User: A glutamate on a strand, flanked by an isoleucine and a leucine, marks this site on a DUF1573 domain-containing protein from a Saprospiraceae bacterium.

The target sequence is: MKNRFVLGLFCFIMLSCSTTKKEAEVLPPSPPVPIMTFDKETIDIGDIKRGDTRAIEYIFTNTGNADLEIELVTACKCTSTDWTRGIIAPGERGKLSVVFDSKDQKLGELGKTIDIIANTDPIVVECFFVGNIVR

The starting nanobody is: QVQLQESGGGLVQAGGSLRLSCTYSGQTSDILVIGWFRQAPGKERETVATIFFKIGRTQYADAVKGRFTISRDNAKDTVYLEMNSLKPEDTAVYYCASLDLSSGKLGFGNWGQGTQVTVSS

How should I read what follows?

Reply: All structures and binding outcomes here are computer predictions, not measurements. Numbering runs sequentially along each chain, with no antibody scheme. That glutamate is the target's Glu71, and each variant is compared with the working design, the best so far.

User: The nanobody's Phe53, in CDR2, only grazes the target's Glu71. Would F53W make a stronger or weaker candidate?

Reply: Neither; it is predicted to be about equivalent. Tryptophan also just brushes Glu71, so the larger ring seems to add little, and the binder's Lys54 loses contact with the target's Leu72. The starting design stays.

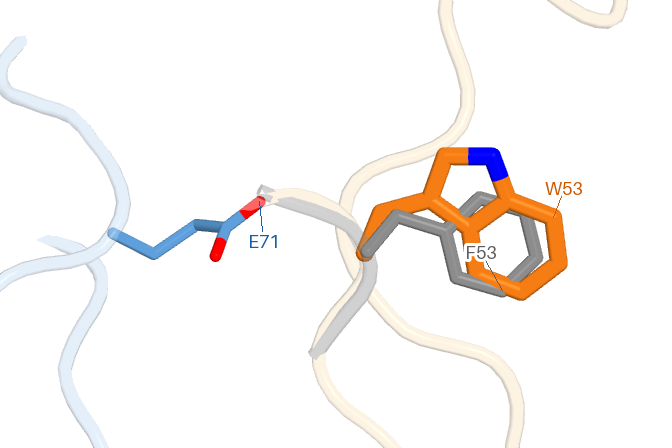
F53W near the target's Glu71, with the old side chain gray, the new one orange and target residues blue. Only one of the repeated predictions is pictured each time, with dashes for its possible hydrogen bonds; only those that persist from model to model count as bonds in the text.

User: Phe108 in CDR3 rests against the target's Ile123. What is the predicted effect of F108Y?

Reply: Neutral. Tyrosine keeps that contact, presumably through the same ring, and its hydroxyl finds no partner on the target. Phe108 stays.

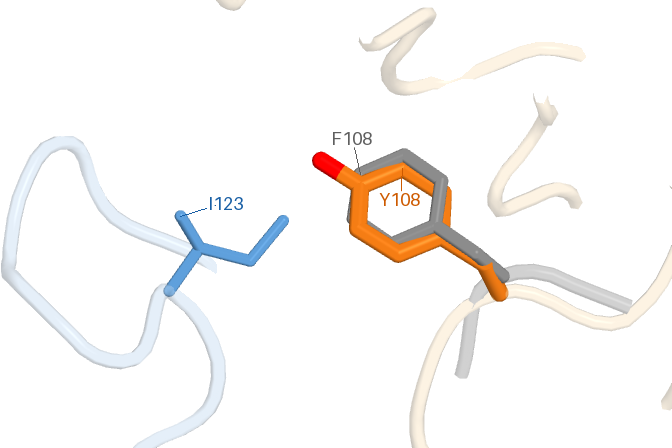
F108Y beside the target's Ile123.

User: Ile55 in CDR2 lies against the target's Glu69, Ile70 and Glu71, with a backbone hydrogen bond to Glu71. Is the target expected to be bound less tightly after I55L?

Reply: Yes, less tightly in the model. Leucine keeps the hydrogen bond and both glutamates but misses Ile70, and the binder's Lys54 loses Leu72. Isoleucine, branched nearer the backbone, probably fits this surface better.

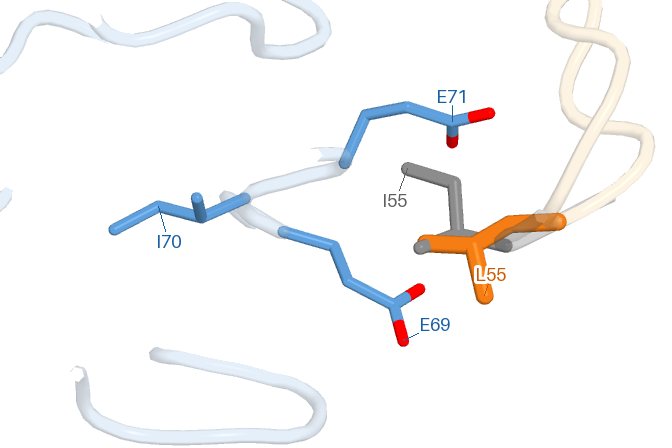
I55L with the target's Glu69, Ile70 and Glu71.

User: Leu32 in CDR1 touches the target's Glu71, Leu72 and Ile117. Does L32S look stronger or weaker?

Reply: Much weaker, by prediction, with no reliable placement on the target. Small, polar serine probably cannot cover the hydrophobic patch formed by Leu72 and Ile117.

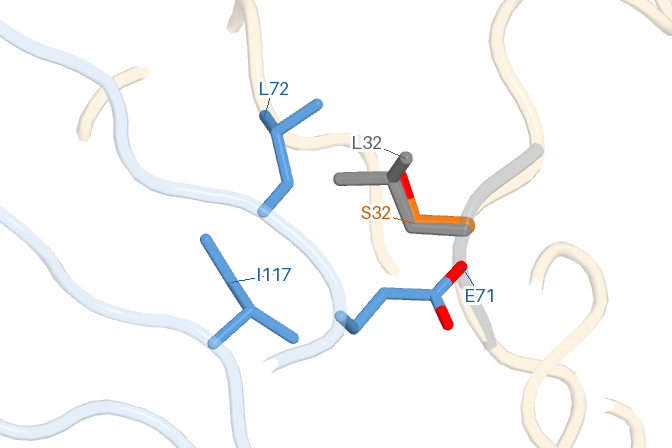
L32S laid onto the earlier pose, with the target's Glu71, Leu72 and Ile117.

User: Leu99 in CDR3 sits against the target's Ile123. What does L99I do to predicted binding?

Reply: It improves it, and this variant becomes the working design. Isoleucine touches the same Ile123, so the contacts don't explain the gain. Its branching may subtly improve the fit or steady the loop.

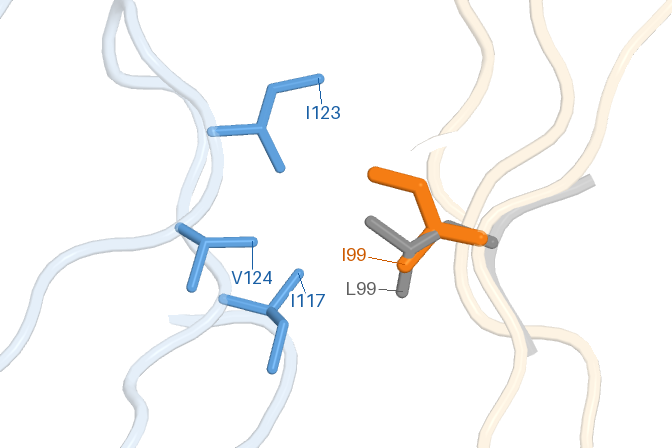
L99I with the target's Ile117, Ile123 and Val124.

User: Gln59 in CDR2 contacts the target's Asn119. Does Q59Y loosen the predicted binding?

Reply: Yes, greatly, and the modelled arrangement becomes uncertain. A bulky, rigid ring may suit this polar loop residue less well than a flexible amide does.

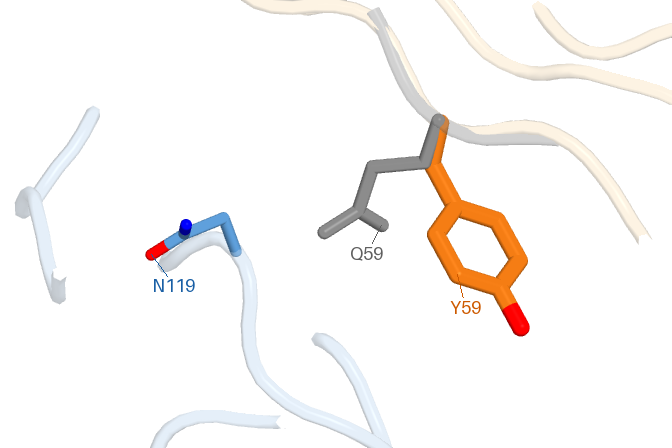
Q59Y laid onto the earlier pose, beside the target's Asn119.

User: Lys54 in CDR2 touches the target's Glu71 and Leu72, and makes a backbone hydrogen bond with Glu71. Is K54D a stronger or weaker candidate?

Reply: Far weaker in the prediction, with no dependable binding geometry. Aspartate puts negative charge beside Glu71 and shortens the side chain, and either could hurt.

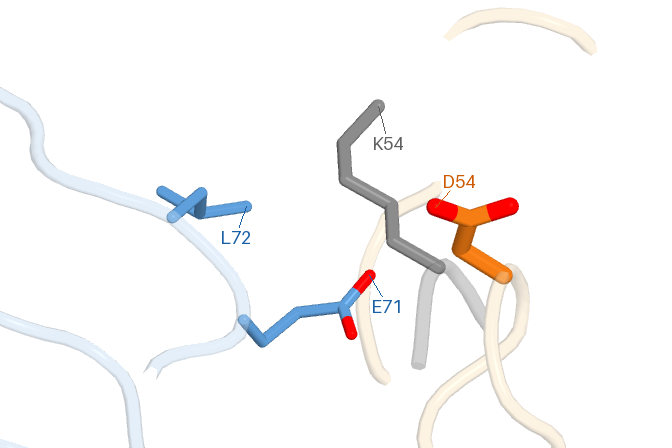
K54D with the target's Glu71 and Leu72.

User: Val33 in CDR1 also meets the target's Ile123. What is the computed effect of V33M?

Reply: Negative, and strongly so. The model cannot place the nanobody with confidence. Methionine is still hydrophobic, so its extra length or lack of branching is the likelier problem.

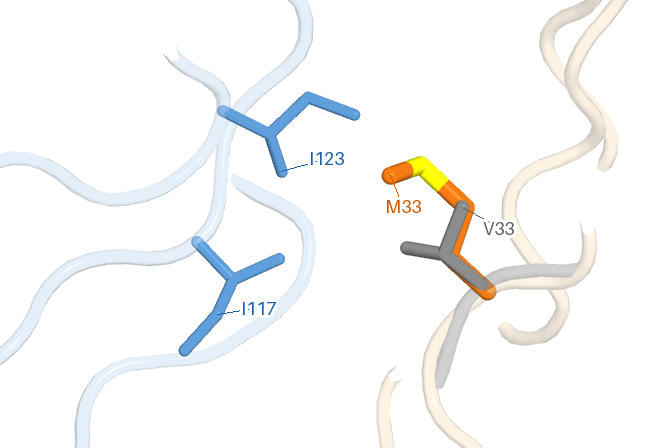
V33M laid onto the earlier pose, with the target's Ile117 and Ile123.

User: Back to the binder's Ile55, lying along Glu69, Ile70 and Glu71. Is binding expected to be less tight with I55N?

Reply: Yes, far less, and no convincing complex emerges. Asparagine gives up both the shape and the hydrophobicity of isoleucine, which may be why it fares worse than leucine did.

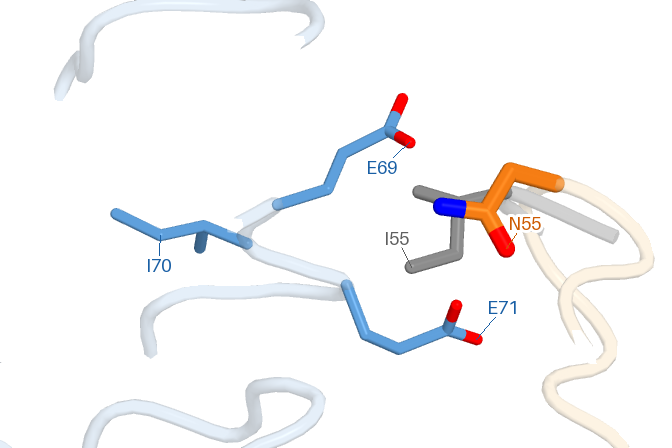
I55N laid onto the earlier pose, with the target's Glu69, Ile70 and Glu71.

User: In the working design, Leu101 of CDR3 leans on the target's Thr74. Stronger or weaker with L101W?

Reply: Predicted binding is much weaker. Tryptophan makes no consistent contact with the target, perhaps because its broad ring cannot settle where leucine does.

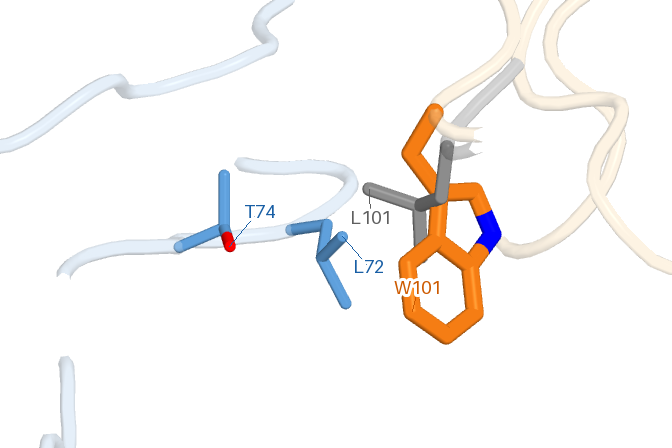
L101W near the target's Leu72 and Thr74.

User: Ile55 still touches Glu69, Ile70 and Glu71. What is the effect of I55L now that the binder carries Ile99?

Reply: Negative again in the model. Leucine retains the glutamate contacts and the backbone hydrogen bond but loses Ile70. The repeat supports a preference for isoleucine's shape.

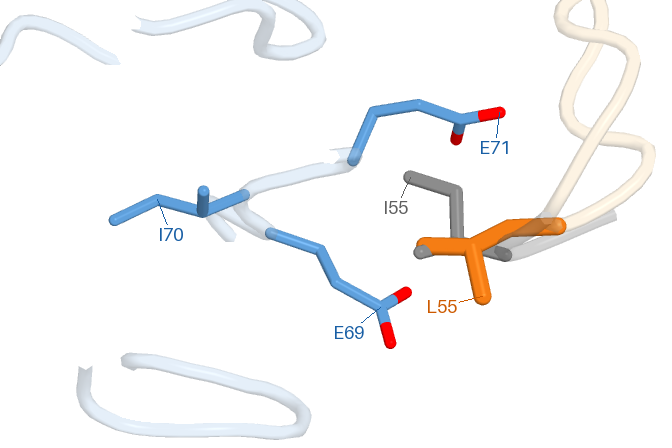
I55L in the Ile99 design, with the target's Glu69, Ile70 and Glu71.

User: And L101D, replacing the leucine that rests on Thr74? Is the modelled hold on the target looser?

Reply: Yes, much looser. Aspartate only skims the target's Leu72. Elsewhere, the binder's Leu32 loses Ile117 and its Arg57 no longer packs against Glu69. Together with tryptophan, this suggests that position 101 favors a medium-sized aliphatic side chain.

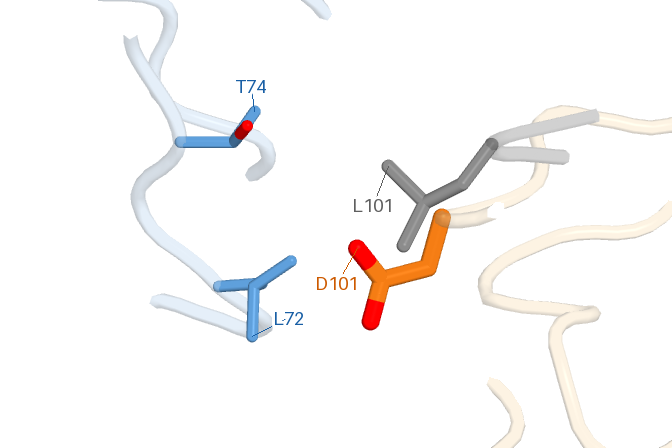
L101D near the target's Leu72 and Thr74.

User: Would V33R, at the valine touching the target's Ile123, be a stronger or weaker candidate?

Reply: Far weaker, the prediction says, with no trustworthy docking. Arginine is long, like methionine, and also brings a charge to a hydrophobic surface.

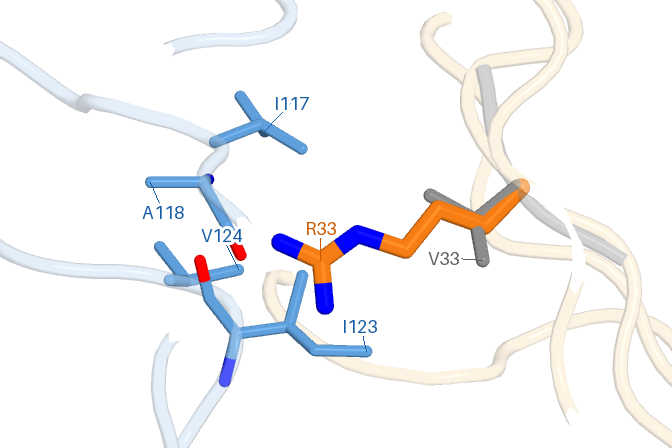
V33R laid onto the earlier pose, with the target's Ile117, Ala118, Ile123 and Val124.

User: In the working design, Phe53 has a backbone hydrogen bond with the target's Glu71. What is the predicted effect of F53Y?

Reply: Strongly negative, leaving the pose unresolved. The contacts don't explain it: tyrosine could make the same backbone bond, and the larger tryptophan is tolerated, although in the starting design.

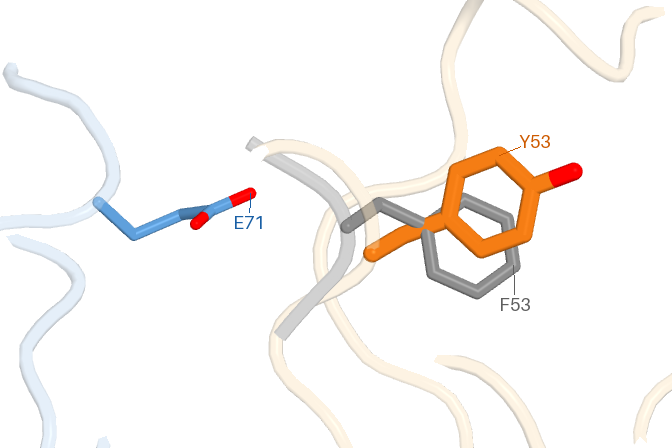
F53Y laid onto the earlier pose, near the target's Glu71.

User: Phe52 in CDR2 spans the target's Glu71, Ile117, Ala118, Asn119 and Ile123. Should I expect less tight binding from F52L?

Reply: Yes, far less tight in the model, which finds no firm position for the binder. Leucine probably lacks the broad, flat face needed to bridge these residues.

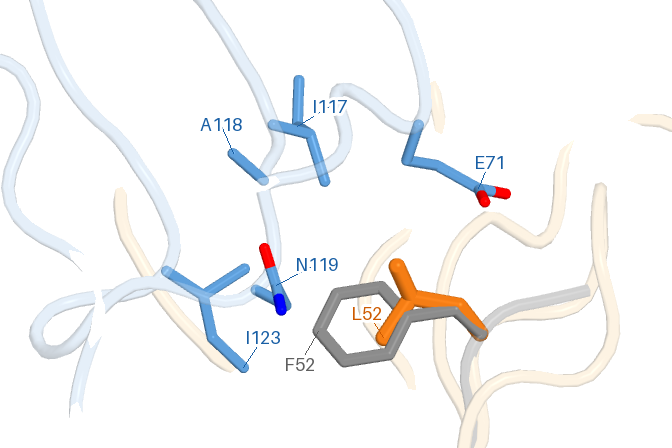
F52L laid onto the earlier pose, with the target's Glu71, Ile117, Ala118, Asn119 and Ile123.

User: What about V33Y, putting a ring where valine meets Ile123? Stronger or weaker?

Reply: Much weaker by computation, again without a credible pose. Methionine, arginine and tyrosine differ chemically but are all larger than valine, which points to limited room.

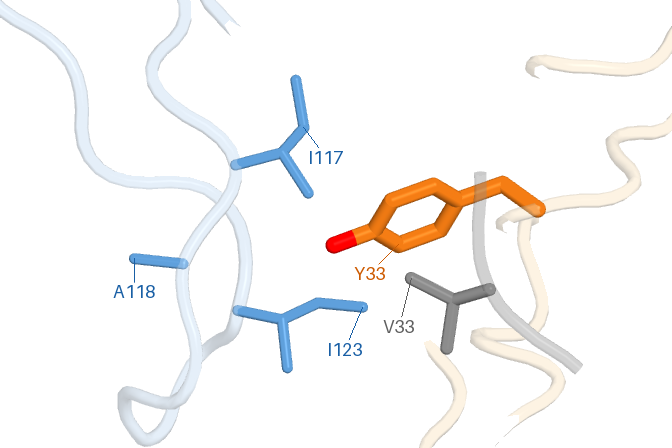
V33Y with the target's Ile117, Ala118 and Ile123.

User: Arg57 in CDR2 touches the target's Glu69 and Asn119, forming a salt bridge with Glu69. What does R57S do to predicted binding?

Reply: Positive, so it joins the working design. Serine hardly reaches Asn119, the salt bridge goes, and the binder's Phe53 loses its backbone bond with Glu71. However, the binder's Gln59 gains a hydrogen bond to the backbone of Asn119. Removing arginine's bulk may let glutamine settle there, and salt bridges at a protein surface often contribute little.

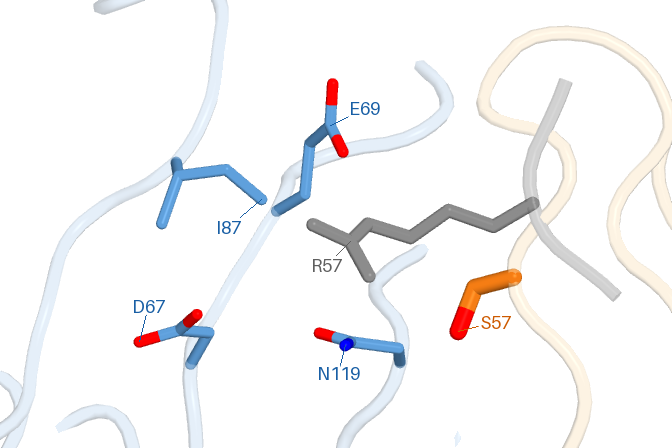
R57S with the target's Asp67, Glu69, Ile87 and Asn119.

User: Which design comes out best overall?

Reply: The L99I/R57S variant. It is predicted to bind far better than the starting nanobody, with a confidently modelled interface.

Its sequence is: QVQLQESGGGLVQAGGSLRLSCTYSGQTSDILVIGWFRQAPGKERETVATIFFKIGSTQYADAVKGRFTISRDNAKDTVYLEMNSLKPEDTAVYYCASIDLSSGKLGFGNWGQGTQVTVSS

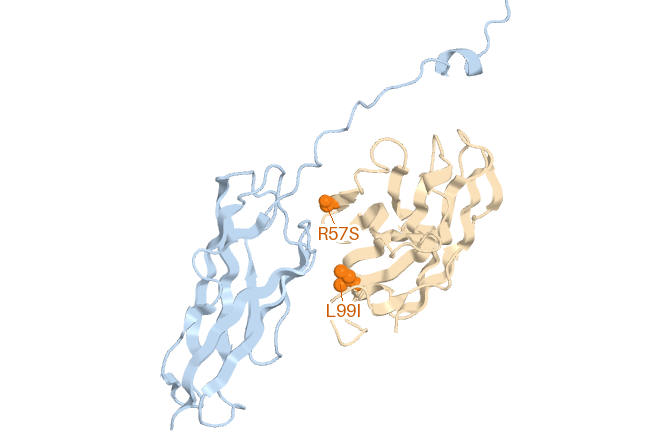
The final complex, with the target pale blue, the binder pale orange and the substituted side chains as orange spheres.

User: So what does this target want from a binder?

Reply: The predictions favor closely fitted hydrophobic side chains over the target's Leu72, Ile117 and Ile123. On the binder, that means the aromatic ring of Phe52 bridging the site, Leu32 covering Leu72 and Ile117, and compact Val33 and Ile99 against Ile123. Position 108 accepts phenylalanine or tyrosine. Leu106 contacts the target's Thr74, Asp115, Ile117 and Val124, though no variant tests it.

At the polar parts of the site, the models favor backbone hydrogen bonds from the binder's Lys54 and Ile55 to Glu71, with isoleucine also reaching Ile70. They prefer glutamine at 59, bonded to the target's Asn119, and small serine over arginine at 57.

They argue against larger residues at 33, serine at 32, leucine at 52, aspartate at 54, leucine or asparagine at 55, and tyrosine at 53 or 59. Leu101 is also best kept over tryptophan or aspartate, even though it is not among the final design's contacts.